# Designing a minibinder against a DUF4189 protein

## The starting design

The target is a DUF4189 domain-containing protein from Pseudomonadota, and the binder has 65 residues. All structures and changes in binding here are computed, not measured.

Target sequence: MIKKSFVFTALVFATCLVPPPATAEEETGLAAIHDQRREGNRICMSSHFHYGSSSGHKTRKEAEIAAIRDWAGFTAWEYGLPWGSYRLAASKSMNCSQSGATWGCQVEARPCKPITRKKG

Starting binder: DEEENRRAMEDFGRSLRKNPGFQRKLRKFAREEGLTLEEALEEYLSNAFYTPEEIEIIKKEVFGQ

In silico complex, binder last:
């Protein structure tokens, strides 16, 4: 019954929003279990971090981007697409290392979403 | 390499197209922000550091274009 483990089999990118929710994933409900605060024009998780990772990339930059995409997909899946913005995330930290000829990175950040506004 | 990335983006787009949870989340996001589905997908992908070229590939697959 763990749909998230089913989703995670192959690729967080490819599966970031692939799996059907086991319990009709409650985008706002899951976000609501964590304390949130306003930080400028954003609403952010005040102390909760999400993580992303990558490995097997030819360059450090490719590994960084892959880790960011992994973070964004997971965050959007858990909390909804507005939260999956790495650009808006807070307390960002990235750590990369090389293993042989390939790179891997790990990223962590507190998810944030924009304060909602109608655009017309 | 470029061809490999194109295939990865196509595969990703197809996986999103086949994901009912994603489709629900995309419609909700678009509705809440007053965006079209295409604009909502573009905004999400841009904020996750996908390039304009990658976004176009993904969009074609998600919307069956």

The binder's second helix lays Phe22, Lys25 and Phe29 across a patch formed by target Trp77, Leu81 and Pro82. From its third helix, Tyr44 rests on target Ala76, Leu81 and Gly84, while Asn47 pairs with the backbone of target Tyr86 and Arg87. Further along, binder Phe49, Tyr50 and Glu54 gather around target Arg69.

Each design mutates the incumbent, the best binder so far, and is compared with it. Mutations always refer to the binder.

## The loop after helix 3 and the end of helix 2

To begin simply, what does Tyr50→Gln do to affinity for the target? Prediction: it reduces it sharply.

In its loop, binder Tyr50 lies against target Arg69. With glutamine, the binder has no reliable placement. An aromatic ring offers arginine a broad face, which a small amide probably cannot replace. The starting design remains the incumbent.

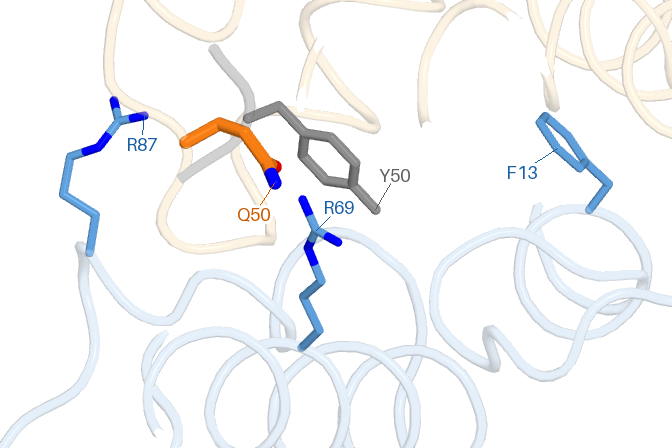
Tyr50→Gln near target Arg69 and Arg87, with the old side chain gray, the new one orange and target residues blue. Throughout, dashed lines are the polar contacts of just the one model drawn; some don't hold up in repeat predictions, and the text doesn't count them.

Would Glu32→Phe, together with Tyr50→Gln, compromise the binder's hold? Prediction: yes, severely.

Binder Glu32, in helix 2, only grazes target Thr116, and the mutant again finds no dependable position. Tyr50→Gln does that much alone, so we learn only that Phe32 does not rescue it.

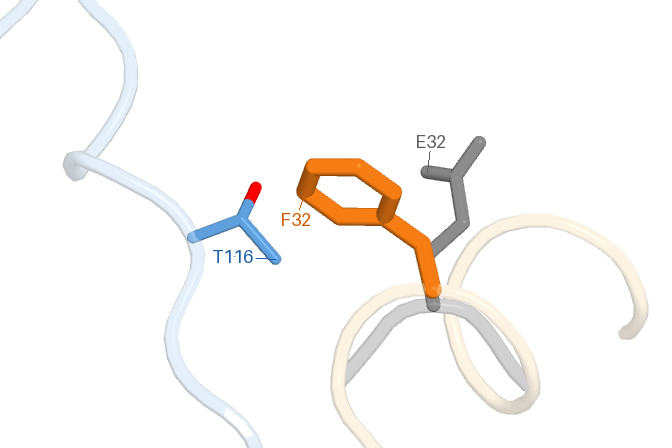
Glu32→Phe beside target Thr116, overlaid on the earlier pose.

## The helices around target Leu81

Could Lys25→Leu and Tyr44→Trp boost affinity? Prediction: yes, they likely do.

Binder Leu25 covers target Trp77 and Leu81 as lysine did, without bringing a charge to this greasy patch. Binder Trp44 keeps tyrosine's packing but trades a hydrogen bond to the backbone of target Ala72 for one to that of Gly84. Binder Phe22 also gains contact with target Trp77, and binder Asn47 packs against target Arg87. Either mutation could be responsible, and both enter the incumbent.

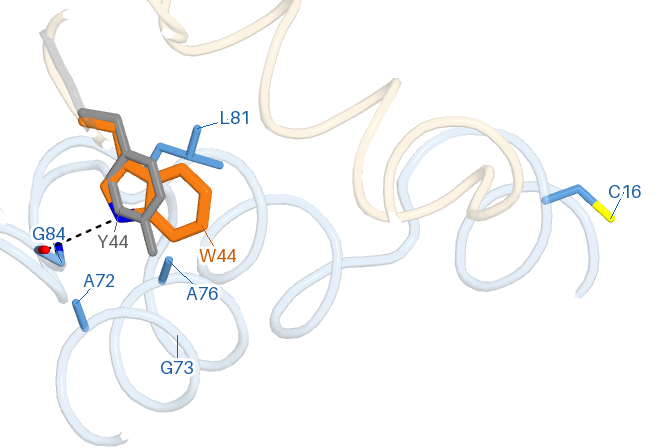
Tyr44→Trp among target Ala72, Ala76, Leu81 and Gly84.

Is the binder improved by Phe12→Leu and Ser15→Ala in helix 1? Prediction: it appears not; binding worsens greatly.

Neither original residue steadily touches the target, yet the mutant has no convincing pose. Contacts do not explain this, though Phe12 might support the binder's own fold.

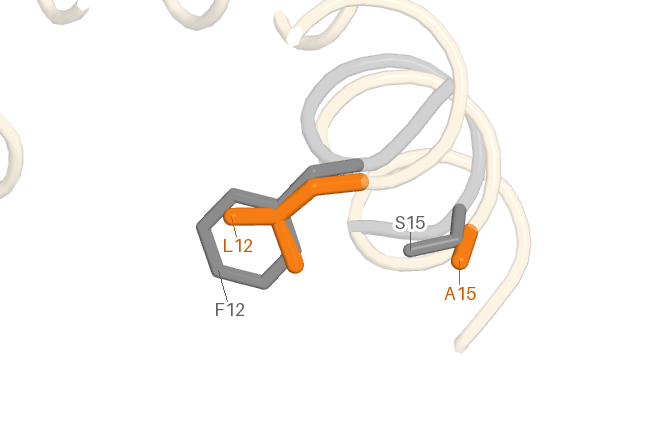
Phe12→Leu and Ser15→Ala, with no target residue close enough to draw.

What are Phe29→Met and Trp44→Phe likely to do to binding? Prediction: diminish it.

Binder Met29 still touches target Leu81 and Pro82, and binder Phe44 still covers target Ala76, Leu81 and Gly84. But phenylalanine lacks the ring NH that bonds to the Gly84 backbone, and the binder shifts. The pair is dropped.

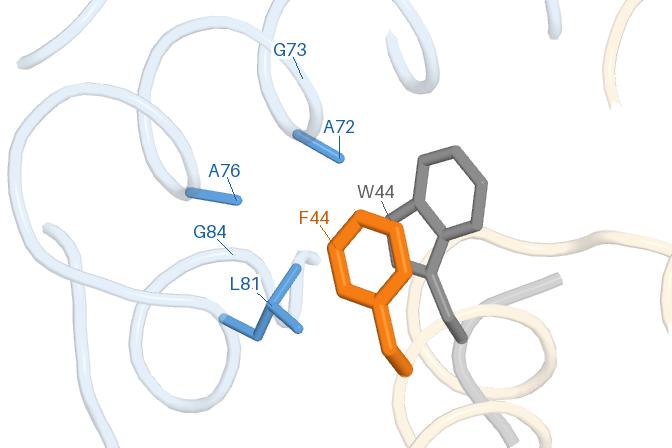
Trp44→Phe near target Ala76, Leu81 and Gly84.

Does Trp44→Phe on its own raise binding? Prediction: it does not; it lowers it greatly.

Binder Phe44 adds contact with target Ala72 but loses the Gly84 hydrogen bond, and binder Phe22 leaves target Trp77. Tryptophan's size and hydrogen-bond donor probably both matter. The contacts do not show why the loss is milder with Met29 present.

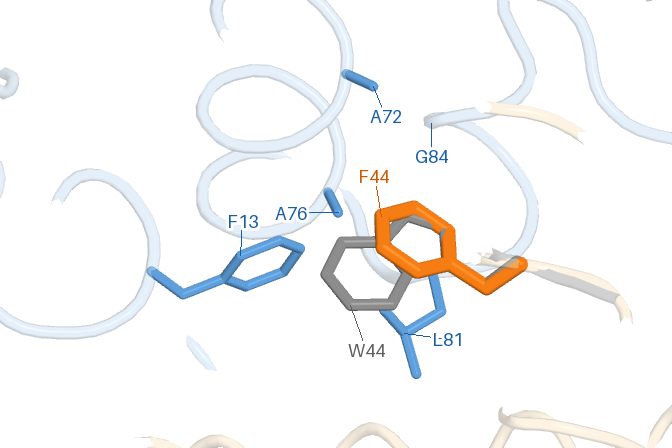
Trp44→Phe near target Ala72, Ala76, Leu81 and Gly84, with the old binder overlaid on the new pose.

What do Phe29→Leu and Trp44→Tyr do to affinity? Prediction: they reduce it steeply.

The model cannot settle the binder on the target. Both mutations shrink side chains that meet target Leu81. Tyrosine at 44 is compatible with the starting pose, which casts some suspicion on Leu29, but their effects are not separated.

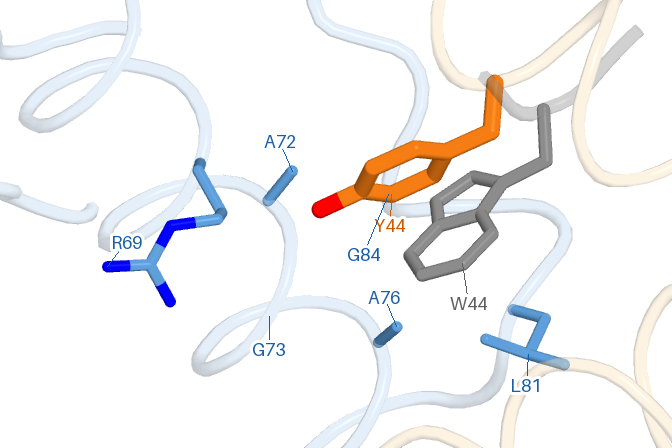
Trp44→Tyr near target Ala72, Ala76, Leu81 and Gly84.

Would Phe29→Leu with Glu54→Asp loosen the hold? Prediction: yes, considerably.

Binder Phe29 covers target Leu81 and Pro82, while binder Glu54, in helix 4, forms a salt bridge with target Arg69. The mutant has no trustworthy pose. Leucine offers less surface and aspartate less reach, so either could be at fault.

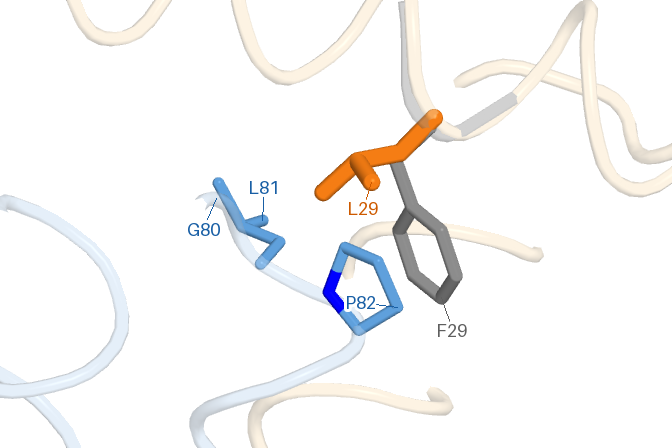
Phe29→Leu beside target Gly80, Leu81 and Pro82, overlaid on the earlier pose.

Could Phe29→Val alone strengthen binding? Prediction: no, it likely weakens it greatly.

No reliable placement emerges. Short, branched valine probably cannot span target Leu81 and Pro82 as the ring does, and it is less at home in a helix. The incumbent keeps Phe29.

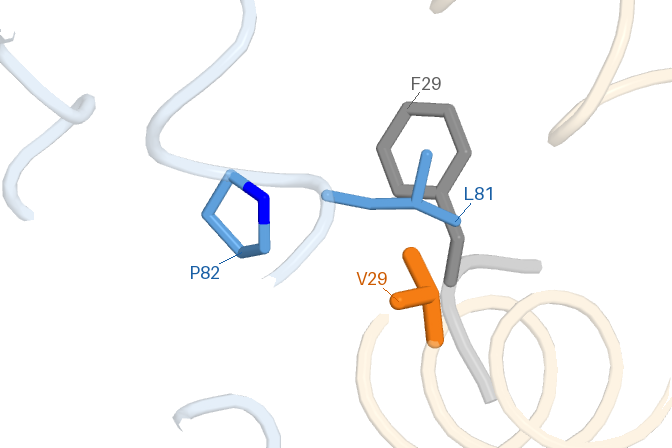
Phe29→Val beside target Leu81 and Pro82.

## Helix 3 and target residues 76 to 87

Is the binder improved by Asp11→Ala and Asn47→Gly? Prediction: it appears so.

Binder position 11, in helix 1, makes no steady target contact before or after. Binder Gly47 gives up asparagine's contacts with target Ser85 and Arg87 but keeps the backbone hydrogen bonds to Tyr86 and Arg87. As the pose shifts, binder Trp44 reaches target Trp77 and binder Ser46 gains a hydrogen bond to target Arg87. Glycine may let the chains nestle together, though Ala11 could help by stabilizing its helix. Both join the incumbent.

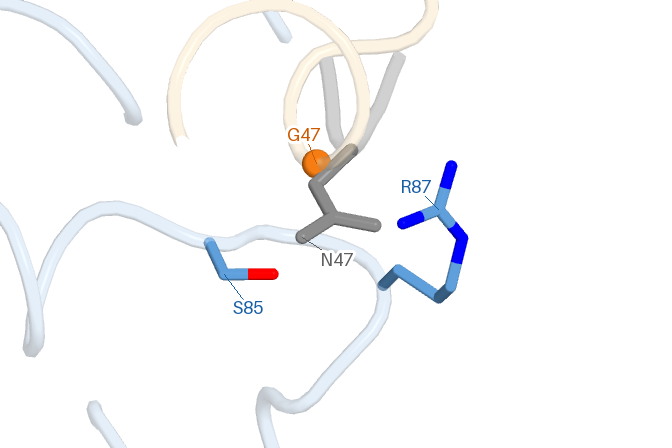
Asn47→Gly beside target Ser85 and Arg87.

What is Trp44→Met likely to do to binding? Prediction: diminish it greatly.

Binder Trp44 now touches target Ala76, Trp77, Leu81 and Gly84, whereas the methionine design has no settled pose. Methionine is hydrophobic but offers neither a flat ring nor a hydrogen-bond donor, which suggests that greasiness is not enough.

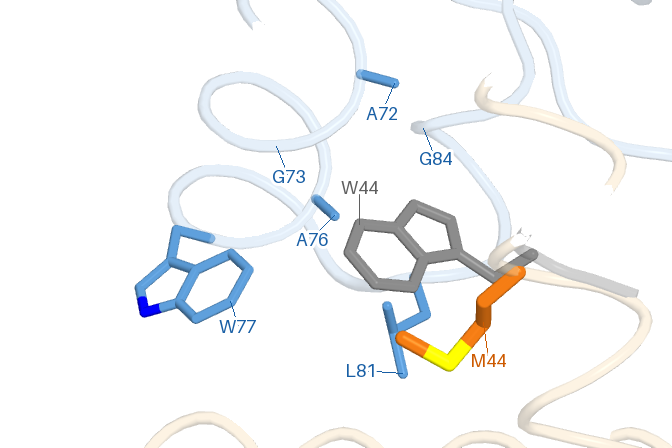
Trp44→Met near target Ala76, Trp77, Leu81 and Gly84, overlaid on the earlier pose.

## Binder position 33 and the target's tail

Do Glu33→Lys and Tyr50→Leu raise binding? Prediction: they do not; they lower it sharply.

Binder Glu33, in helix 2, only brushes target Arg117 in the incumbent. The mutant cannot be placed with confidence. Lysine may be repelled by the target's basic tail, while leucine removes the ring that lies on target Arg69. Either could account for the result.

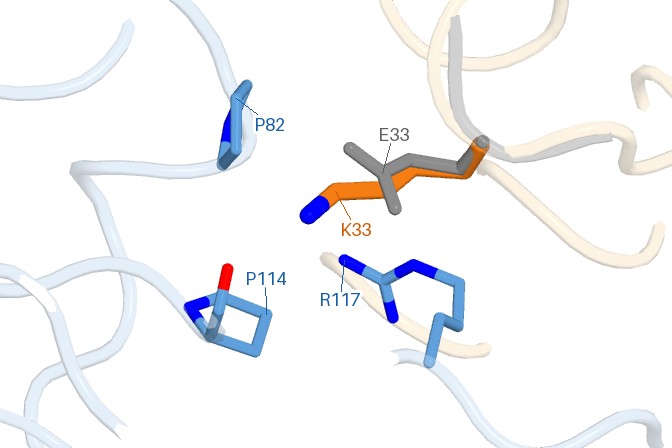
Glu33→Lys near target Pro82, Pro114 and Arg117, overlaid on the earlier pose.

What do Glu33→Asn and Glu43→Lys do to affinity? Prediction: they reduce it substantially.

Binder Asn33 loses the slight touch with target Arg117, and binder position 43, in helix 3, has no steady target contact either way. That hardly explains the drop. Making the binder more positive may be unfavorable beside this arginine- and lysine-rich surface.

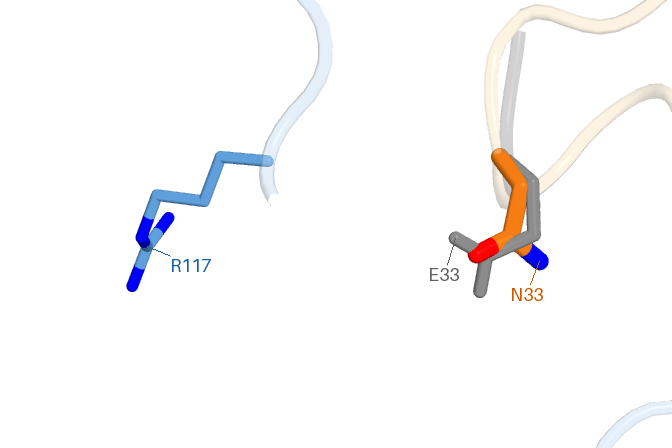
Glu33→Asn near target Arg117.

Would Glu33→Tyr compromise the hold? Prediction: unlikely; the hold probably tightens.

Where glutamate barely reaches the target, binder Tyr33 packs against target Pro82, Pro114 and Thr116 and hydrogen-bonds to the Pro114 backbone, with a shift in pose. Aromatic rings sit well on prolines, and the hydroxyl can engage an exposed backbone group. This single mutation earns the credit and enters the incumbent.

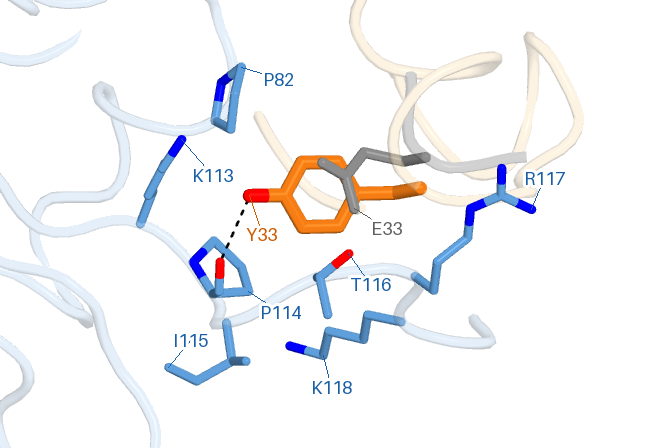
Glu33→Tyr among target Pro82, Pro114, Thr116 and Arg117.

## Helices 2 and 3 near target Arg69 and Leu81

Could Ala48→Ile, in helix 3, boost affinity? Prediction: no, it likely reduces it.

Binder Ala48 only skims target Ile68, Arg69 and Ala72. Isoleucine packs on Arg69 and Ala72 and gains a backbone hydrogen bond to Arg69, but the binder moves and its Glu54 loses the salt bridge to that arginine. The added bulk seems to cost more than its new contacts repay, so Ala48 stays.

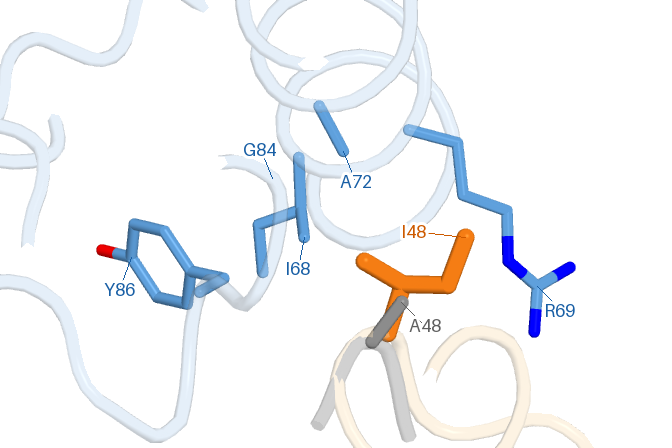
Ala48→Ile near target Ile68, Arg69 and Ala72.

Is the binder improved by Phe29→Tyr and Trp44→Glu? Prediction: it appears not; binding is far weaker.

Binder Tyr29 preserves the packing on target Leu81 and Pro82. Binder Glu44 retains only Leu81, losing the other packing and the Gly84 hydrogen bond as the pose shifts. A charge on this nonpolar surface is the likelier culprit, although Tyr29 is not tested alone.

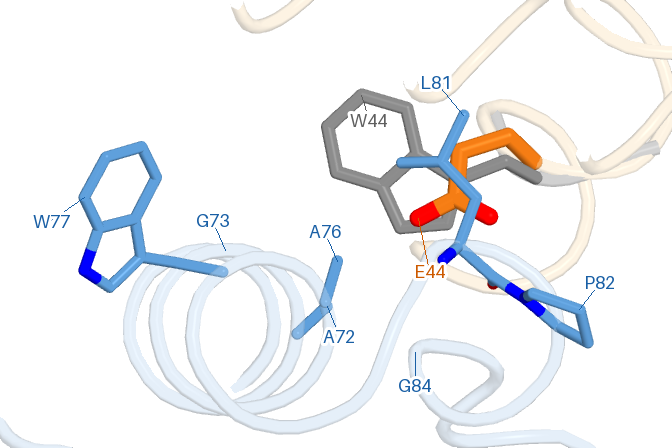
Trp44→Glu near target Ala76, Trp77, Leu81 and Gly84.

What are Leu25→Tyr and Arg31→Gln, both in helix 2, likely to do to binding? Prediction: diminish it greatly.

In the incumbent, binder Leu25 rests on target Leu81 and binder Arg31 forms a salt bridge with target Glu25. The mutant has no credible pose. Tyrosine may crowd the patch, and glutamine removes the charge needed for the bridge, but neither is isolated.

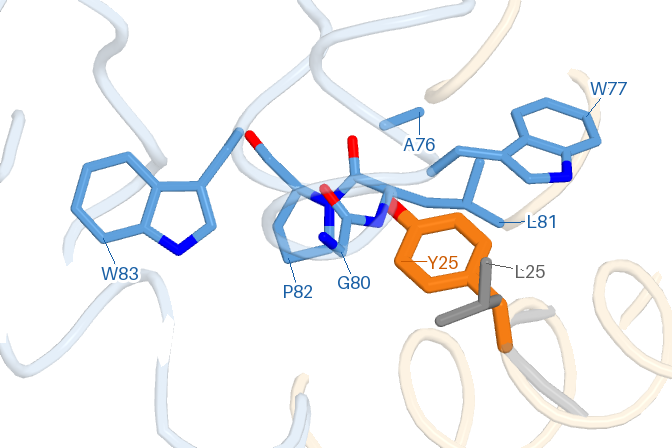
Leu25→Tyr near target Trp77, Leu81 and Pro82, overlaid on the earlier pose.

## The whole interface

The best design carries Asp11→Ala, Lys25→Leu, Glu33→Tyr, Tyr44→Trp and Asn47→Gly. It is predicted to bind far better than the start, with a confidently modelled interface.

Final binder: DEEENRRAMEAFGRSLRKNPGFQRLLRKFAREYGLTLEEALEEWLSGAFYTPEEIEIIKKEVFGQ

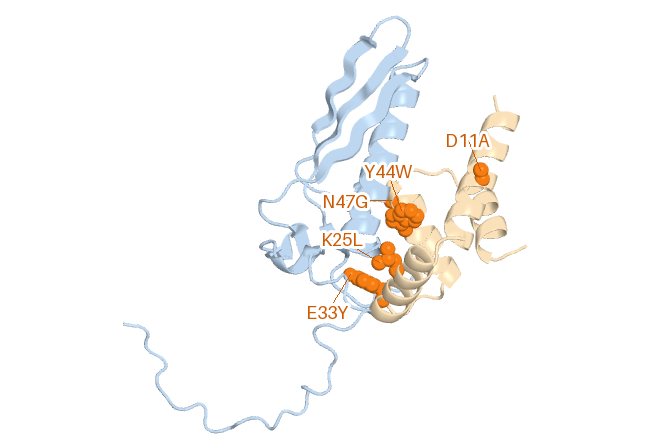
The final complex, with the target pale blue, the binder pale orange and side chains that differ from the start as orange spheres.

The predictions favor a hydrophobic cover over target Trp77, Leu81 and Pro82, supplied by binder Leu16, Phe22, Leu25, Leu26 and Phe29. At binder position 44 they favor tryptophan, which combines broad packing with a hydrogen bond to target Gly84. At 33 they favor tyrosine, reaching target Pro82 and Pro114.

Beside this core, the favored design keeps small residues at binder positions 47 and 48, with backbone pairing to target Tyr86 and Arg87. Binder Phe49 packs on target Ile68, Tyr86 and Arg87, while the ring of binder Tyr50 and the charge of binder Glu54 hold target Arg69. At the rim, binder Arg31 and Glu32 pair with target Glu25 and Lys113.

The predictions argue against shrinking the aromatic side chains at binder positions 29, 44 and 50, or adding bulk at 48. More tentatively, since these mutations come in pairs, they discourage a charge at 44, extra positive charge at 33 or 43, and trimming Phe12 and Ser15 in helix 1.